Reshaping a helical minibinder against a tetratricopeptide repeat protein

The starting design is a 69-residue minibinder that lays two helices across a largely helical surface of a tetratricopeptide repeat protein from Cryptobacteroides. All structures and binding changes described here are computed, not measured in the lab.

The target, possibly one domain of the protein: MTEKSSNNEPGSAAQWYDLGCIYRKRGEFGHAVNAFRTAAEVAGEQLALLEDGPEKKALSAIREKAEASVGLVLRITGFVNKDLMNP

The starting binder: MSKKKKKKKKKIIKLLEKRVDKAIDRVQSEVDWLYKNGLGDEENAKKIREKYIREFNSIFDILEKALDN

Structure prediction before any mutation:
């Protein structure tokens, strides 16, 4: 009952990734990085338990997207923190 | 996943990094222009922020399509 069932919080890698996308689209890049990192971590843990098949393939794609998204967003946050929208 | 597919995905990610860098350069040029012309205020900063968020979002759309397969 404790893991992966929170309705108000992401519990799956896909839900964490979707939350990262929401933060990214709002321009909340720090929150986006945290959500994407969490998605990659959760996906990695779950991938270790899966056999080859469409579920493993889909989860691996989420991990890849989340990791790449962290890299891209960090480049953006380096710019934003220096120049424009930082209080 | 095959080694060929993995190599192709790394190449696409690298190209998207370059697109992010180029978008940052354009945004920086617009910011510099505004400050030089006395237009560096909160309303214009908001407009620039919204513009660059849309540009970055298009890059992320490409990322998702490339890595979903």

On the binder's first helix, Lys9 and Asp21 form salt bridges with target Glu64 and Arg75, while Ile24, Val27 and Gln28 gather around target Phe79. On the second, Phe60 nestles among target Arg24, Ser69, Leu72, Val73 and Ile76. Each mutant is made from and compared with the best design so far, the incumbent.

Per the model, R49F/F56W probably impairs recognition of the target. Binder Phe49 meets target Phe29, Ile76 and Val80, and the larger ring at binder position 56 also reaches Phe29. These nonpolar gains may not repay the loss of Arg49's hydrogen bond to the target Gly27 backbone.

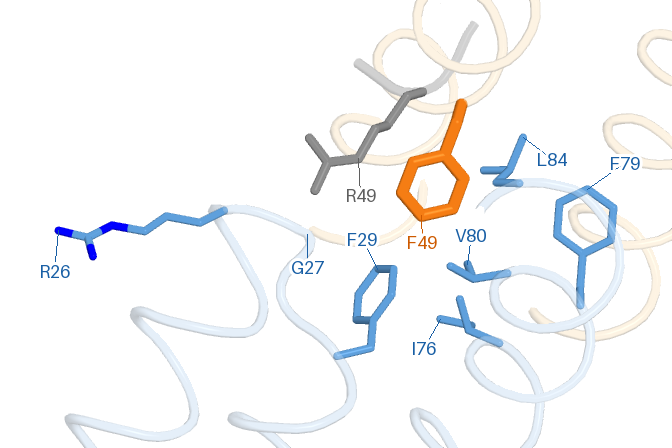
R49F near target Gly27, Phe29 and Val80, with the old side chain gray, the new one orange and target residues blue. The close-ups each come from a single predicted structure, whose polar contacts are dashed; the text goes by what most predictions agree on, which may be fewer bonds.

The D21Q/F60Y mutant's predicted engagement with the target fades sharply, and no reliable bound arrangement emerges. Binder Gln21 lacks the charge that paired with target Arg75, and Tyr60 brings a hydroxyl to a mostly nonpolar site. Either could be responsible.

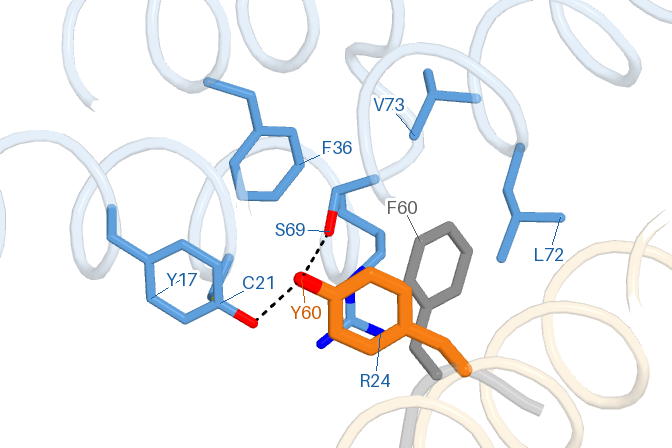
F60Y among target Arg24, Ser69, Leu72 and Val73.

After R49F/N57T, the binder is expected to bind more loosely. Its Phe49 spreads over a hydrophobic patch including target Phe29, Ile76 and Phe79, but hydrogen bonds from Arg49 to target Gly27 and Asn57 to target Arg24 disappear. Added nonpolar contact again seems insufficient.

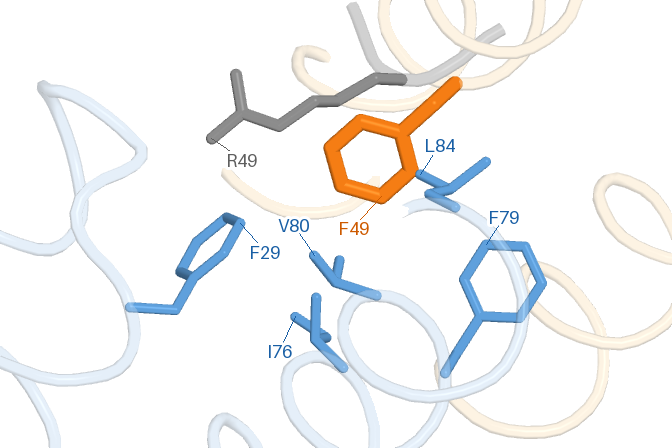
R49F near target Phe29, Ile76 and Phe79, with the old binder laid onto the new pose.

Modelled binding under E17D/Y52V is severely impaired, leaving the binder's placement uncertain. Its Glu17 lay against target Leu72 and Arg75, and its Tyr52 against target Phe29 and Met85. The shorter replacements may fail to reach, and both are less suited to helices.

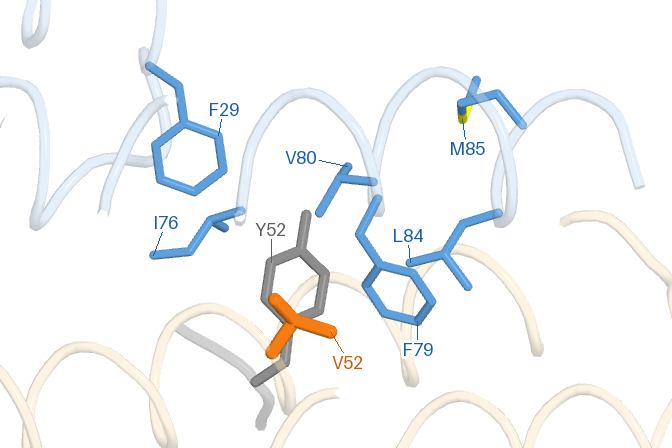
Y52V near target Phe29 and Met85.

E17D/V20Y appears highly detrimental to predicted binding, with no dependable complex. Binder Val20 only grazed target Leu72, Arg75 and Ile76, but that need not mean there is room for tyrosine. E17D, shared with the previous mutant, is also suspect.

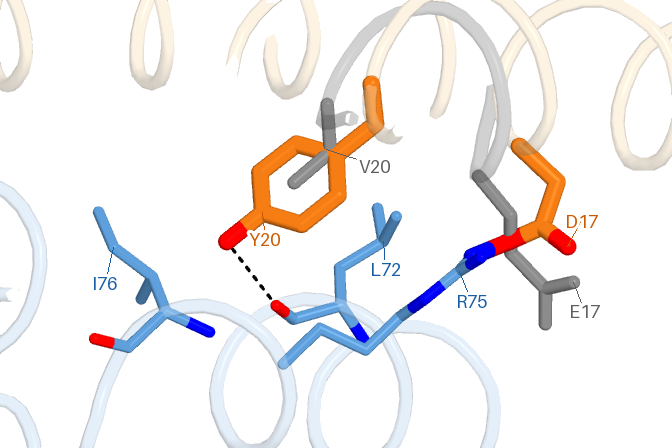
V20Y and E17D beside target Leu72, Arg75 and Ile76.

Per the model, R49F/Y52A probably leaves recognition intact. Binder Phe49 merely brushes target Gly27, and Ala52 gives up the tyrosine's contacts with target Phe29 and Met85. The contacts do not explain this tolerance, but neither original side chain seems indispensable. The starting design remains the incumbent.

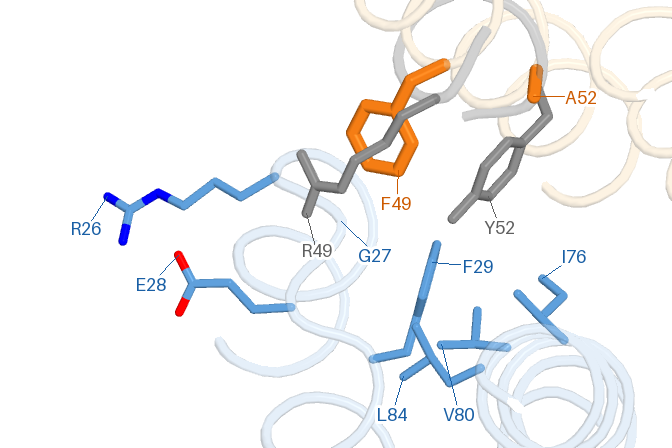
R49F and Y52A near target Gly27 and Phe29.

The K9H/F60Q mutant's computed engagement likely fades. Binder His9 replaces the salt bridge to target Glu64 with a hydrogen bond. Gln60 still touches target Arg24 and Leu72 but loses Ser69, Val73 and Ile76, suggesting that a flexible amide fills this site poorly.

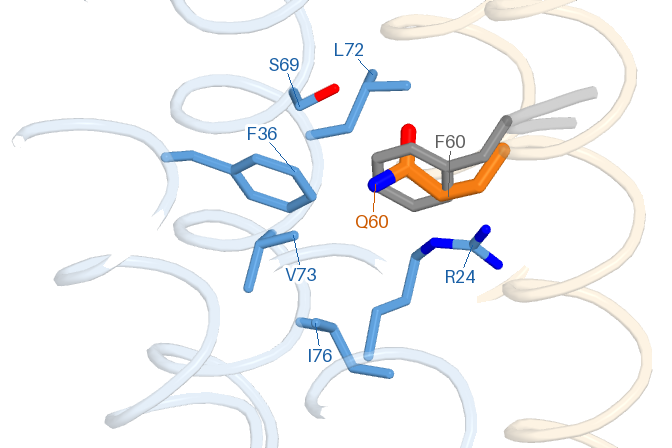
F60Q among target Arg24, Leu72, Val73 and Ile76.

After A23I/I24G, the binder is predicted to bind tighter and becomes the incumbent. Its position 23 makes no lasting target contact before or after, and Gly24 largely withdraws from target Phe79. However, binder Val20 now rests on target Ile76 and Phe79, and binder Glu64 gains a salt bridge to target Lys65. Removing bulk may let the helices settle differently, though neither mutation is tested alone.

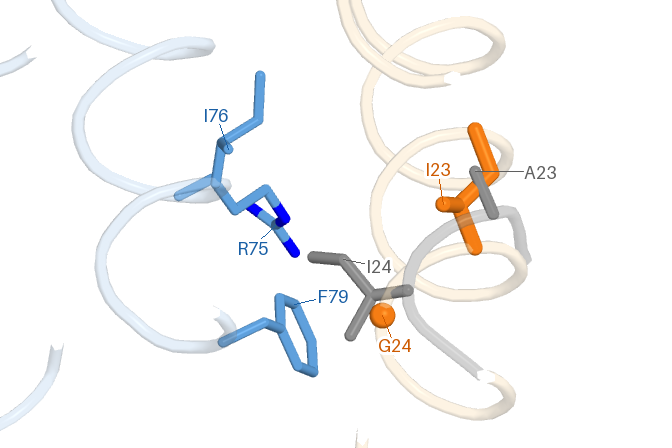
I24G and A23I near target Ile76 and Phe79.

Predicted binding under G24A/I53Q is impaired. Binder Ala24 regains contact with target Phe79 as Val20 loses it, while Gln53 trades contact with target Gly27 for a hydrogen bond to the target Lys25 backbone. Even a methyl at position 24 may disturb the new fit, although Gln53 could also be the cause.

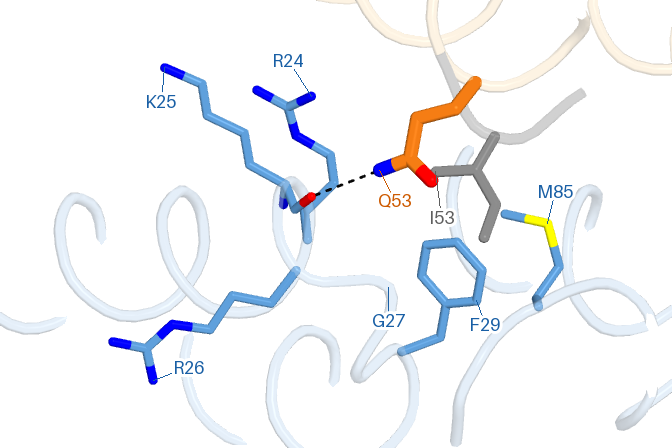
I53Q beside target Lys25 and Gly27.

V20S/L63N appears strongly detrimental in the model, which cannot place the binder with confidence. Binder Val20 covered target Arg75, Ile76 and Phe79, and Leu63 covered target Ala68 and Leu72. Polar replacements plausibly undermine this hydrophobic centre.

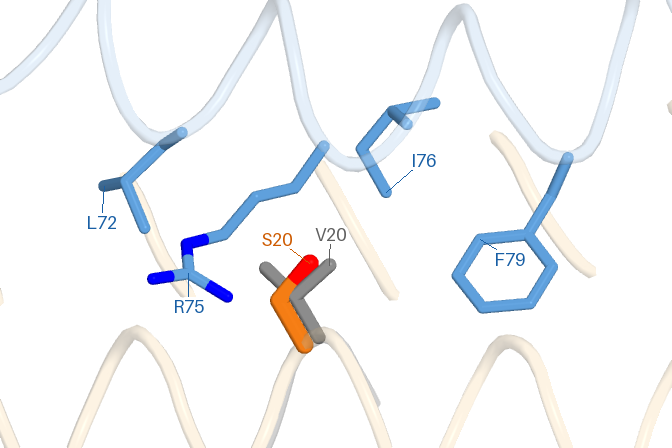
V20S facing target Arg75, Ile76 and Phe79.

Per the model, V20Y/E64L probably impairs recognition greatly, again without a trustworthy complex. Tyrosine may crowd the site that binder Val20 fills, while Leu64 can neither hydrogen-bond to target Tyr17 nor pair with target Lys65.

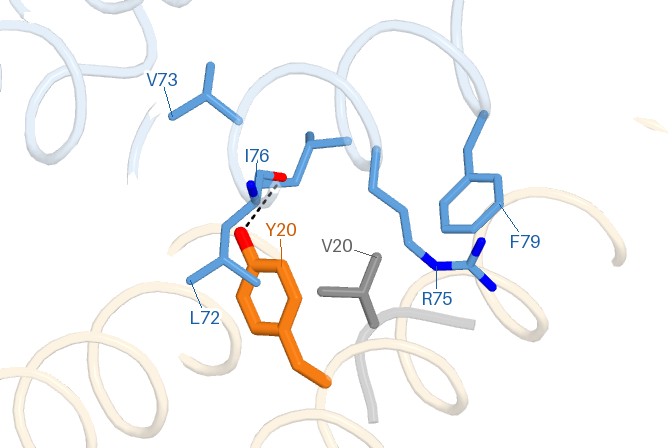
V20Y facing target Leu72, Ile76 and Phe79.

The K3L/D25R mutant's modelled engagement likely intensifies, making it the incumbent. Before and after, binder position 3 has no stable target contact and position 25 only skims target Phe79. Binder Gln28 gains contact with that ring, while Ile53 leaves target Gly27. These shifts do not clearly explain the improvement.

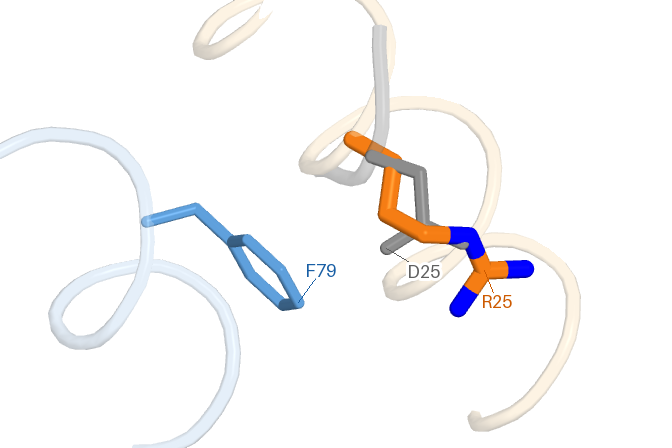
D25R near target Phe79.

After R49K/L67V, the binder is expected to bind as before, and the incumbent stays. Binder Lys49 gives up the arginine's contact with target Val80. Val67 retains target Glu64 and Lys65 and adds Ala61, so a smaller hydrophobic residue seems adequate there.

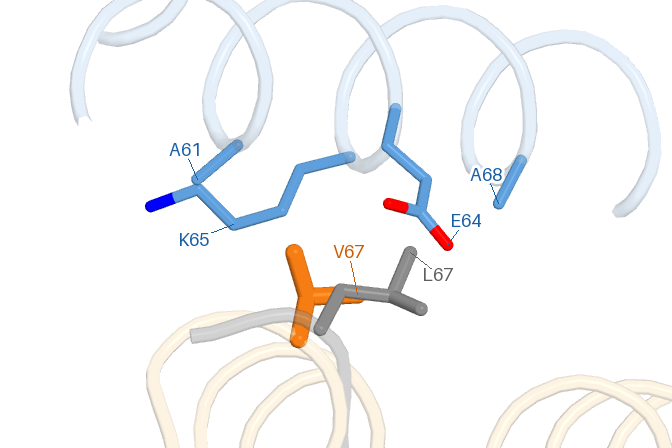
L67V beside target Ala61, Glu64 and Lys65.

Computed binding under M1D/Q28W is preserved, and neither mutation is kept. The binder's first residue loses a faint contact with target Glu64. Trp28 leans on target Phe79 as the glutamine did, with no evident benefit from the larger surface.

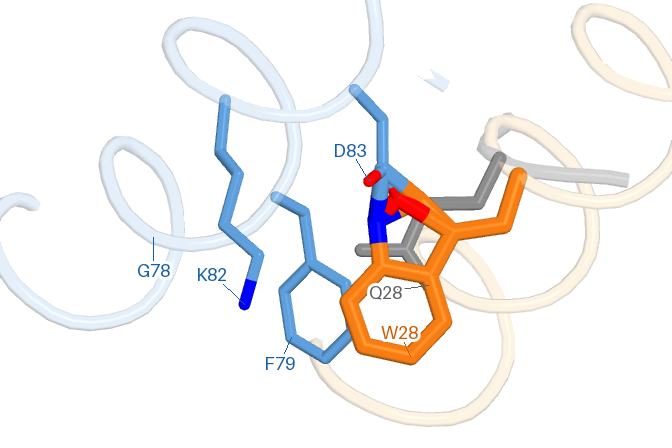
Q28W beside target Phe79.

M1F/D21N appears inconsequential for predicted binding and is also set aside. Binder Phe1 finds no steady partner. Asn21 stays against target Phe79 and replaces the salt bridge to target Arg75 with a hydrogen bond, suggesting that a neutral polar group can serve here.

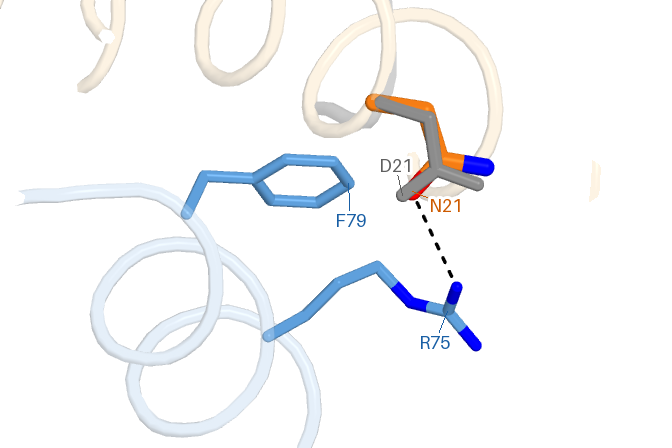
D21N beside target Arg75 and Phe79.

Per the model, V20D/F60Y probably damages recognition severely. Binder Asp20 touches target Leu72 instead of Arg75 and Ile76, and Tyr60 loses target Val73 and Ile76. Both retreat from Ile76, consistent with the cost of burying polar groups against a hydrophobic surface.

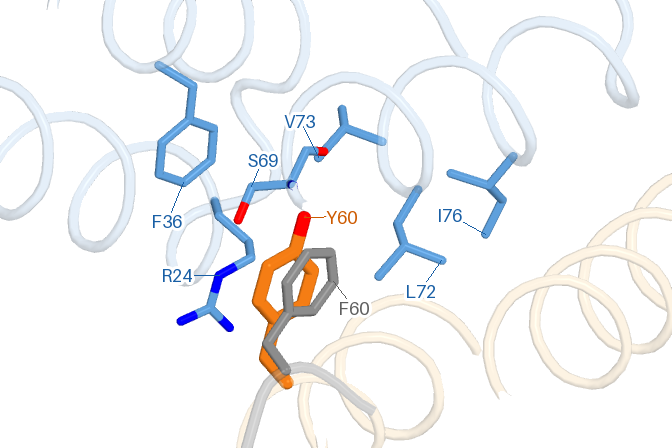
F60Y among target Ser69, Leu72, Val73 and Ile76.

The E17W/N57Y mutant's predicted engagement likely weakens. Binder Trp17 adds contact with target Leu72 but forfeits the incumbent's salt bridge from this position to target Arg75. Tyr57 hydrogen-bonds to the target Lys25 backbone in place of target Arg24. The rings may be poor compensation for the original polar pairings.

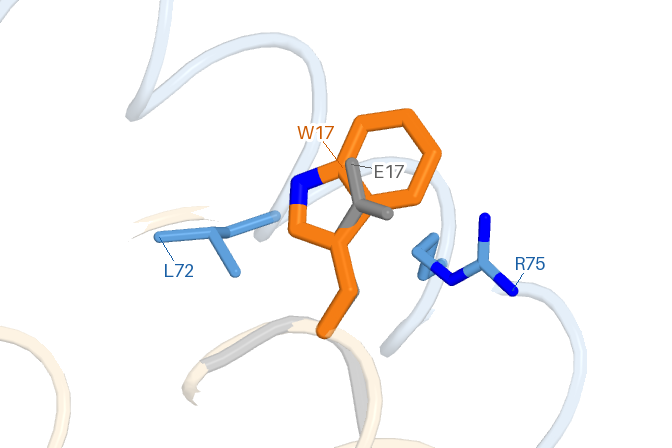
E17W beside target Leu72 and Arg75.

After V27Y/N57T, the modelled binder likely binds tighter and becomes the incumbent. Binder Val27 no longer had a lasting target contact, whereas Tyr27 reaches target Phe79 and Val80. Thr57 loses the hydrogen bond to target Arg24, but binder Arg49 and Ile53 reconnect with target Gly27. The tyrosine's reach is a plausible explanation, although its effect is not isolated.

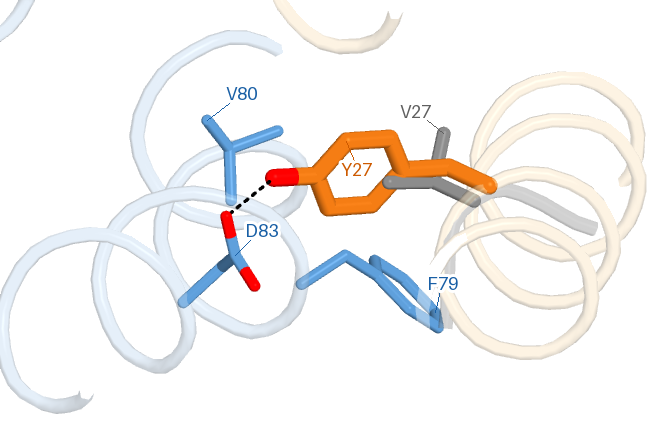
V27Y beside target Phe79 and Val80.

The best design overall carries K3L/A23I/I24G/D25R/V27Y/N57T and is predicted to bind far better than the start: MSLKKKKKKKKIIKLLEKRVDKIGRRYQSEVDWLYKNGLGDEENAKKIREKYIREFTSIFDILEKALDN

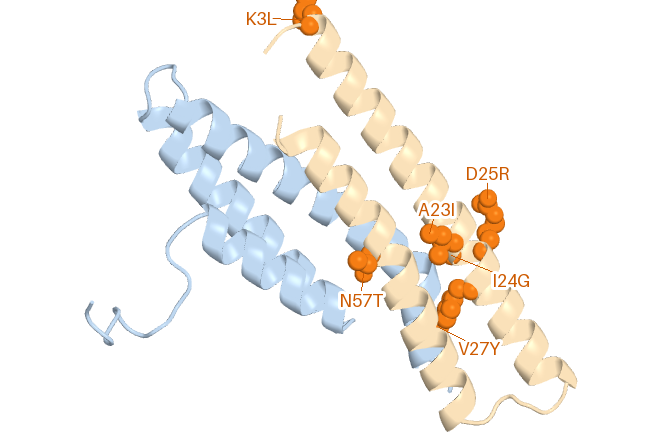
The final complex, with the target pale blue, the binder pale orange and side chains that differ from the start as orange spheres.

The predictions favor a hydrophobic centre, with binder Val20, Phe56, Phe60 and Leu63 covering the target surface from Ala68 through Leu72 and Ile76 to Val80. Near target Phe79, they favor glycine at binder position 24 and an aromatic residue reaching in from position 27. Around this centre, the favored design matches charges: binder Glu17 and Asp21 with target Arg75, binder Glu64 and Asp68 with target Lys65, and binder Lys9 with target Glu64. Asparagine also seems acceptable at binder position 21, and positions 1, 28 and 67 tolerate the changes tried.

Because the mutations come in pairs, individual blame remains an inference. Still, the predictions argue against polar or bulky residues at binder position 20, tyrosine or glutamine at 60, and aspartate or tryptophan at 17. Phenylalanine at 49 never accompanies a predicted gain, even when it touches more of the target, so a side chain's fit seems to matter more than the surface it adds.